# Mutating a minibinder against a type II traffic warden ATPase

The target is a type II traffic warden ATPase from Betaproteobacteria, possibly just one domain of it.

Target sequence: MPPYLIGATVIGVLAQRLVRTLCPSCKQPDDSAAGREVLDEAIRPWKLNGEYRPCKPVGCLECRHTGYRGRAGLYELLELNDALQSSIHPHYDAGALRRQAVKQGLQPLRLAGAMKVAQGLTTIDEVLRATPRWET

Starting binder: MDREFYEAVVKAADKIQAQYPSDDDDDLEVIIVFYRDPNNGGPVAARAYIGSKDGKDEKRVKMDDDDLEEIEKAANEYMKKKKKQ

Computed backbone of the complex, before any changes:
Amino acid sequence: MPPYLIGATVIGVLAQRLVRTLCPSCKQPDDSAAGREVLDEAIRPWKLNGEYRPCKPVGCLECRHTGYRGRAGLYELLELNDALQSSIHPHYDAGALRRQAVKQGLQPLRLAGAMKVAQGLTTIDEVLRATPRWET
Amino acid sequence: MDREFYEAVVKAADKIQAQYPSDDDDDLEVIIVFYRDPNNGGPVAARAYIGSKDGKDEKRVKMDDDDLEEIEKAANEYMKKKKKQ
């Protein structure tokens, strides 16, 4: 059990993960359709709304040929109501707790990342690398 | 959670992250936990941790005093709104 869940009544948890951001000087539109399907599956049951303008890394002197420059945060705020708090005990099922929180409106890290992919700010690969799956 | 609370927490998380540059940019995460004192149901407090994304090496870190005050105030204002019916 994570130590921050012991000894107190936890009412909320924010988690932050980092993804690399595409280099603004050299990124290019990604015309491939294959990434959208992977992304849609990764964020079910959520759906992306609005424009989908993904970009791909290229590499230039400003990004030292990596295609990426800087990092951006992804944020997930788990709010614990009375029902979710009652599920917390030393051997609780973290996956079940998170699934219940999603039903109650939690925006998962992968959805936050997917929104940045749609804006051309990062890539699907960065999002999948940096964010967890719910089951193991 | 309302917009003020969320924005304050994100600001605090970003500041913590900036204090811990990593030579290995994999697996770093910031966690901020909000809790109540179990003895008296007092005001909401916050604690911060930093560690790997798999949760194994998390350690408690100190927040900037002003950031901590801001997020605790925002959390308590949010909880007041929720209790009104």

All structures here are computed, and every effect on binding is a prediction, not a measurement.

## Design 1

Under D to L at position 26, predicted binding to the target is better. The binder's loop aspartate has no steady partner, whereas leucine packs against target R20 and R71. Arginine offers a long aliphatic stem as well as a charge, and covering those stems plausibly explains the gain. Binder A13 also settles against target Q16. This becomes the working design, on which subsequent mutations are made.

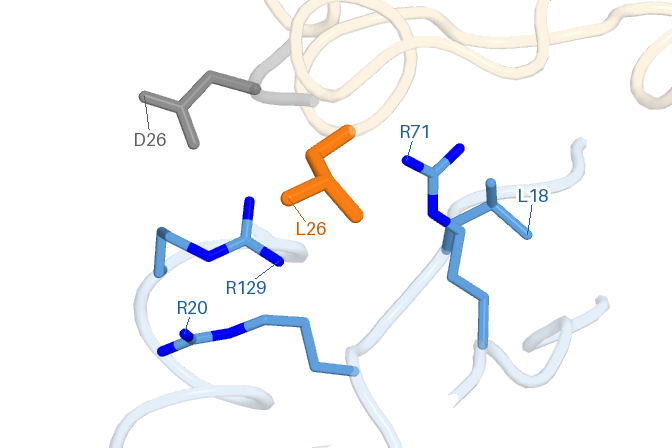
D to L at position 26, with the old side chain gray, the new one orange, and target L18, R20, R71 and R129 blue. Dashes in these pictures mark polar contacts in a single prediction; the discussion ignores those that don't recur across predictions.

## Design 2

Combining V to I at position 10, Q to H at 17 and V to L at 30 appears inconsequential for predicted binding. Binder I10 rests on target Y75 as valine did. H17 stays on target L18 and adds hydrogen bonds to Q16 and R71, while L30 keeps its backbone pairing with target Q16 and packs there too. However, binder I31 and V33 leave target Y4, and A13 leaves Q16, so gains and losses may cancel. The working design stands.

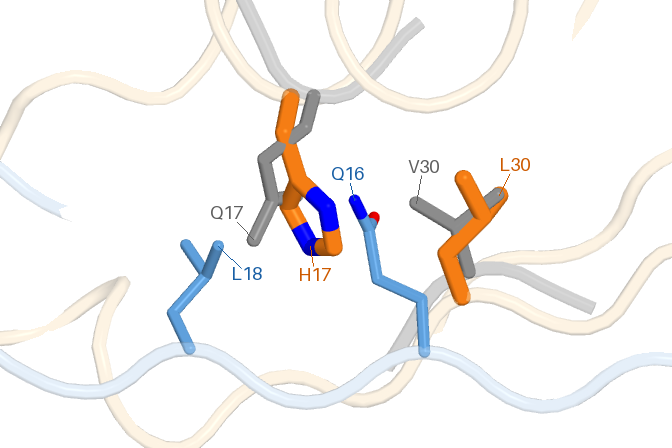
Q to H at position 17 and V to L at 30, with target Q16 and L18.

## Design 3

By the model's reckoning, the variant with V to L at position 10, I to Y at 32 and F to D at 34 is a far weaker binder than the working design. Binder I32 and F34 had paired their backbones with target L14, I11 and G12. Now the pose shifts: Y32 lies on target I6 and V13, D34 hydrogen-bonds to T9, and I31 takes over the pairing with L14, as though the strand has slipped. L10 adds target L14 to its contact with Y75, but binder L26 loses both arginines. No single mutation can be blamed, and none is kept.

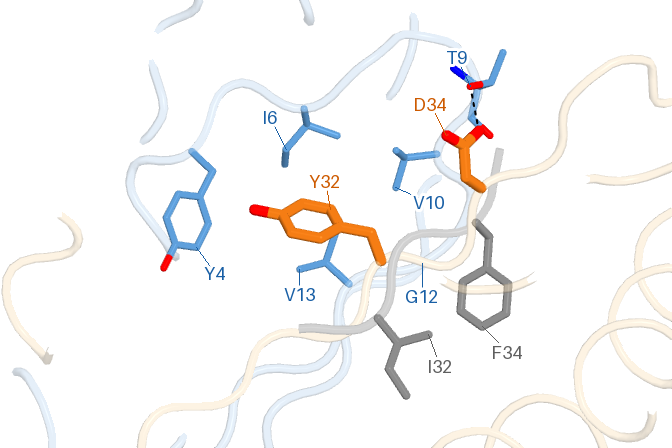
I to Y at position 32 and F to D at 34, with the old binder laid onto the new pose, beside target Y4, I6, T9, V10, G12 and V13.

## Design 4

In the presence of E to V at position 29, F to E at 34 and R to H at 36, modelled binding appears unaffected. The pose nevertheless shifts. Binder V29 gives up the salt bridge to target R17 and takes over V30's backbone pairing with Q16. E34 moves from target I11 and G12 to T9 and V10, and H36 packs on T9 without the former backbone bond. Binder L26 again loses its arginines, though F5 reaches target I11 and L77, perhaps compensating. Losing F34 is therefore not always costly. The working design stays.

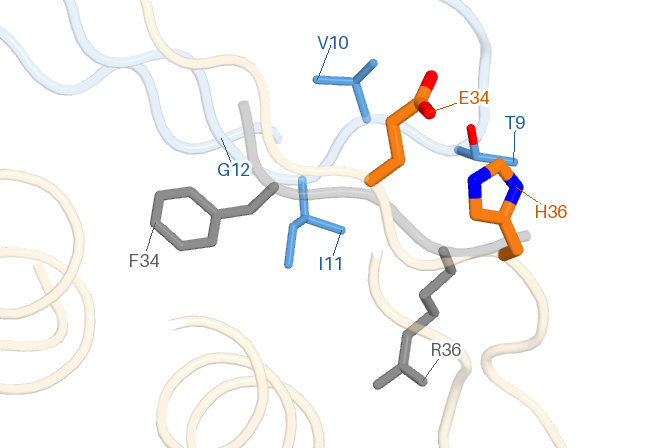
F to E at position 34 and R to H at 36, with target T9, V10, I11 and G12.

## Design 5

Following D to Q at position 14, the complex is predicted to be about equally stable. The binder's helix aspartate hydrogen-bonds to target Q16 and Y75, while glutamine only grazes them. Elsewhere, binder D25 gains target L18, and D27 loses its salt bridge to R129. The aspartate's bonds seem dispensable, perhaps because water can satisfy the same groups. The mutation is not adopted.

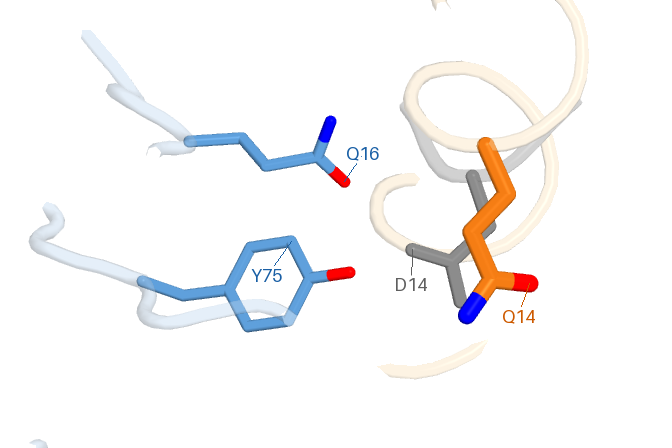
D to Q at position 14, with target Q16 and Y75.

## Design 6

Under D to S at position 23, I to K at 31 and F to H at 34, predicted binding is far worse. The model cannot place the binder with confidence, so there are no new contacts to read. Binder D23 had no regular partner, but I31 packed on target Y4 and F34 on I11 and G12. Making both strand positions polar may be too much for this hydrophobic surface, although the mutations are not separated. All are discarded.

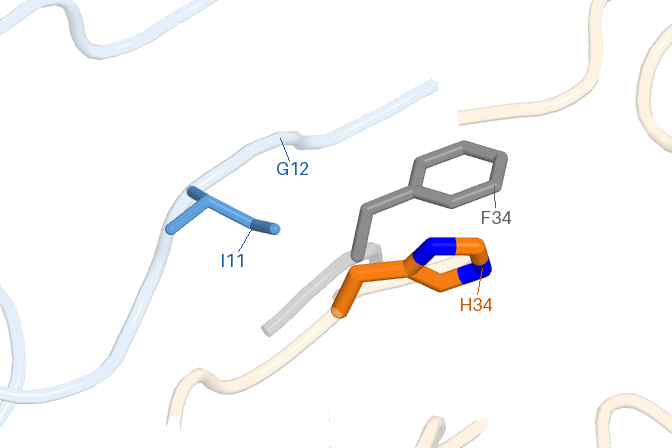
F to H at position 34, with target I11 and G12.

## Design 7

E to S at position 58 appears inconsequential for computed binding. On the binder's third strand, glutamate leans on target Y4, whereas the shorter serine only brushes P3. The bridge from binder D27 to target R129 also disappears. Neither contact seems to bear much load, and the working design is unchanged.

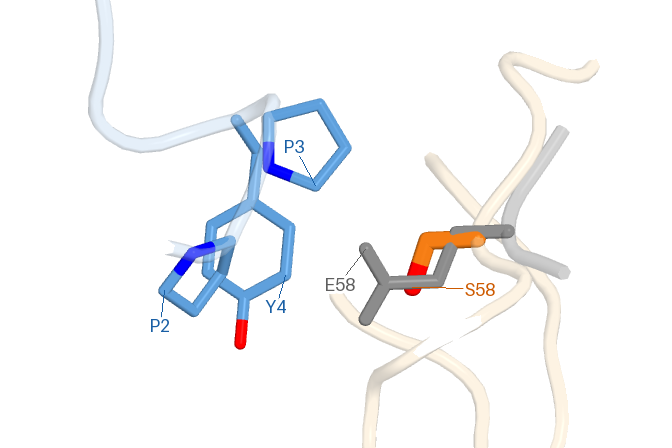
E to S at position 58, with target P2, P3 and Y4.

## Design 8

By the model's reckoning, combining P to Y at position 21, V to A at 30 and Y to R at 49 gives a weaker binder. Binder Y21 retains proline's backbone bond to target R71 and adds contacts with Q16 and L18, while A30 stays paired with Q16. But R49 finds no lasting partner where tyrosine packed on target Y4, and binder I31 leaves Y4 too. Uncovering that ring may contribute, as may losing proline's rigidity. We keep the working design.

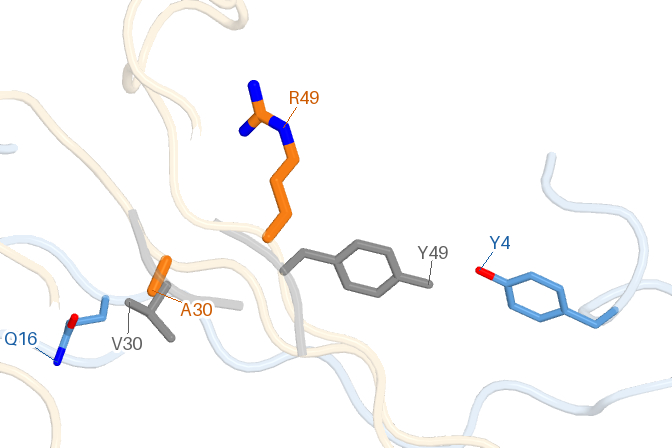
V to A at position 30 and Y to R at 49, with target Y4 and Q16.

## Design 9

In the presence of M to I at position 1, predicted binding appears unaffected. The binder's terminal methionine touches target L77 and E79, and isoleucine keeps only L77. Either hydrophobic side chain seems adequate for that leucine, and methionine stays.

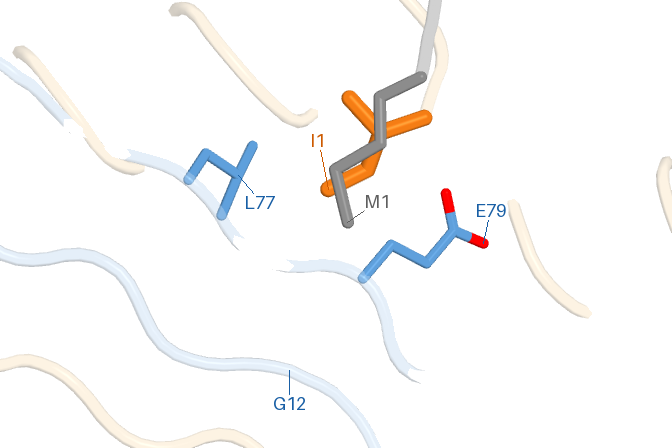
M to I at position 1, with target G12, L77 and E79.

## Design 10

Following K to E at position 53, the modelled complex is about equally stable. The binder's loop lysine packs on target R17 and hydrogen-bonds to the backbones of R17 and R129, but brings its positive charge close to R129. Glutamate instead forms a salt bridge with R17, while binder E29 loses its own bridge to that arginine. Trading one bridge for another may explain why reversing the charge gains nothing. It is not carried forward.

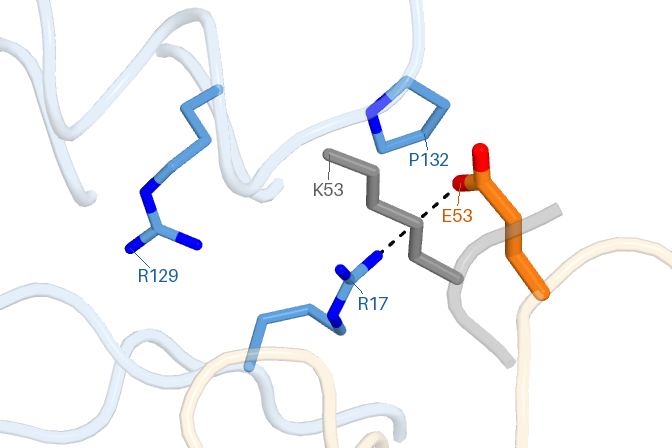
K to E at position 53, with target R17, R129 and P132.

## Design 11

Under R to W at position 36, predicted binding is essentially unchanged. The binder's backbone bond to target T9 survives, and the indole adds packing on I11. Binder Y6 and D25 also gain contacts, while D27 lets go of target R129. The contacts do not explain why the extra packing brings no benefit. Arginine is retained.

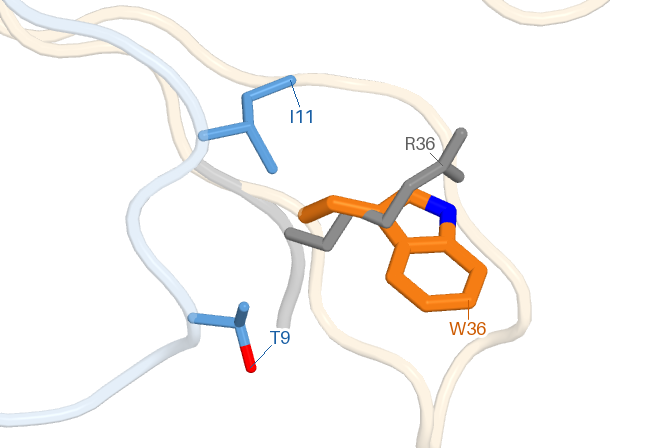
R to W at position 36, with target T9 and I11.

## Design 12

Together, Q to N at position 17, I to W at 31 and K to N at 82 appear severely detrimental to predicted binding. Binder N17 stays on target L18 and adds hydrogen bonds to Q16, R71 and Y75, but N82 loses the salt bridge to E79. W31 sits on target V13 and A15, where isoleucine had packed on Y4. The pose shifts, pulling binder M1 off target L77 and V9 off L14. Tryptophan's bulk in the pairing strand is a plausible culprit, though it is not tested alone. The working design stands.

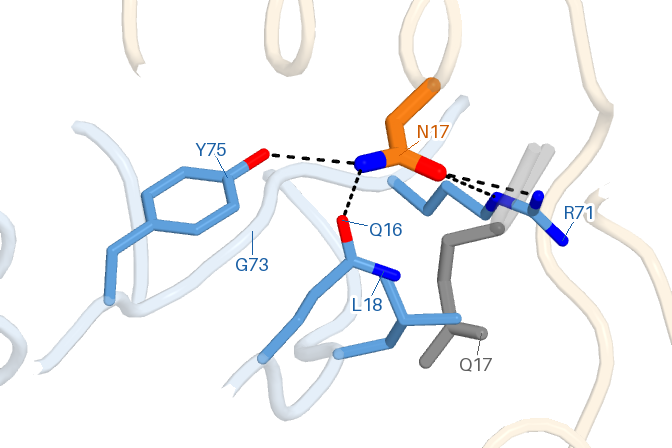
Q to N at position 17, with the old binder laid onto the new pose, beside target Q16, L18, R71, G73 and Y75.

## Design 13

By the model's reckoning, the variant with K to S at position 82 binds about as well as the working design. Serine on the binder's second helix cannot replace lysine's salt bridge to target E79, and the bridge from D27 to target R129 also goes. This suggests that losing K82 does not by itself explain design 12. Lysine stays.

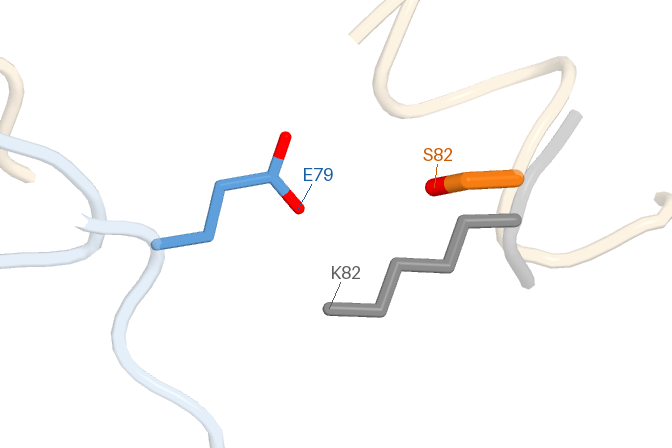
K to S at position 82, with target E79.

## Design 14

In the presence of A to G at position 13, computed binding appears unaffected. The alanine on the binder's first helix packs against target Q16, which glycine hardly reaches. That small contact seems to matter little, so it is an unlikely source of the gain in design 1. We keep alanine.

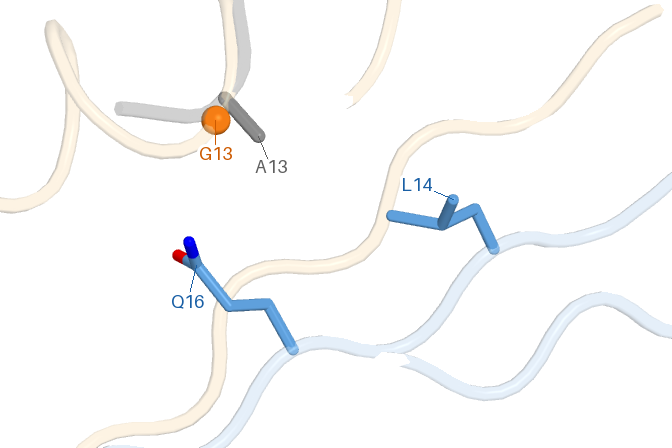
A to G at position 13, with target L14 and Q16.

## Design 15

Following M to W at position 1, the complex is predicted to be about equally stable. Tryptophan keeps methionine's contacts with target L77 and E79, adds a backbone bond to E79 and reaches I11. Binder F34 and M79 both come off I11, however, so the ring may merely replace existing packing. The working design is unchanged.

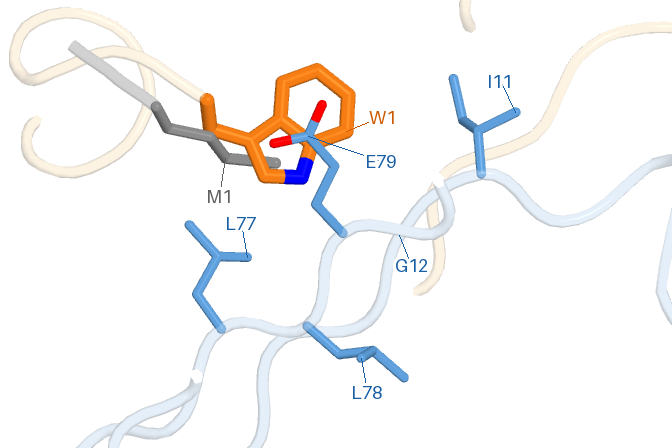
M to W at position 1, with target I11, G12, L77, L78 and E79.

## Design 16

Under D to N at position 27, G to R at 51 and K to L at 53, predicted binding is better. Binder N27 forfeits the salt bridge to target R129, already seen to be expendable. R51 places a positive charge near target R17, where glycine made no steady contact, which is hardly an obvious advantage. L53 gives up lysine's hydrogen bonds but still packs on R17, without a like charge beside R129. Binder D25 gains target L18 and R71, and Q17 hydrogen-bonds to Q16. Leucine against arginine echoes design 1, but removing lysine's charge was not enough in design 10, and no mutation here is isolated. All three are kept.

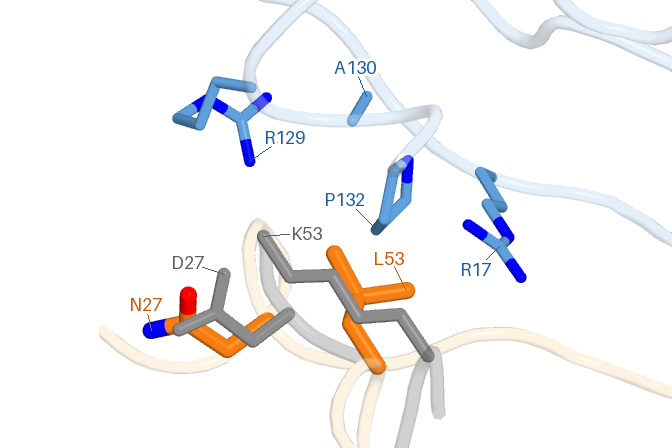
K to L at position 53 and D to N at 27, with target R17, R129, A130 and P132.

## What this target wants

Design 16 is the best overall, with a confidently modelled interface and better predicted binding than the start. It carries L26, N27, R51 and L53.

Final binder: MDREFYEAVVKAADKIQAQYPSDDDLNLEVIIVFYRDPNNGGPVAARAYIRSLDGKDEKRVKMDDDDLEEIEKAANEYMKKKKKQ

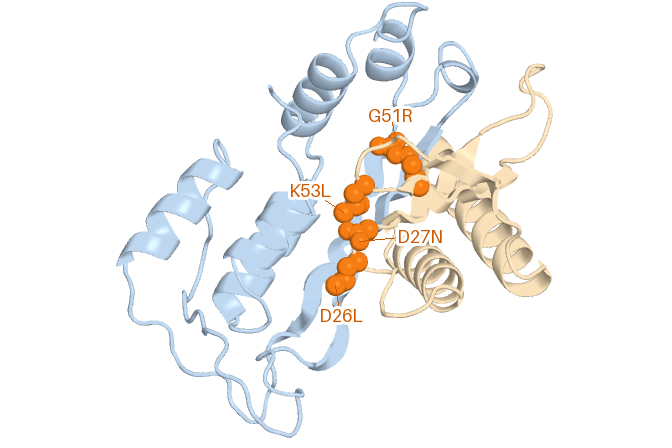
The whole final complex, with the target pale blue, the binder pale orange and side chains that differ from the start as orange spheres.

The predictions favor a binder strand that pairs with the target's: V30 with target Q16, I32 with L14, and F34 with I11 and G12, extended by R36 to T9. Moderate-sized hydrophobic residues at binder positions 31 to 33 and phenylalanine at 34 are the safer choices. Avoid changing several residues along with a charged or bulky substitution at 31 or 32, since every such design is predicted to be far worse.

Around that strand, the models favor keeping hydrophobic cover: binder V9 on target L14, V10 on Y75, V44 and M79 on I11, and Y49 on Y4. The clearest gain comes from leucine at binder position 26, against the stems of target R20 and R71. Leucine at 53, against R17, may help similarly. Extra bulk at binder positions 1 and 36 brings no predicted benefit, and the polar side-chain contacts at 14, 27 and 82 appear optional.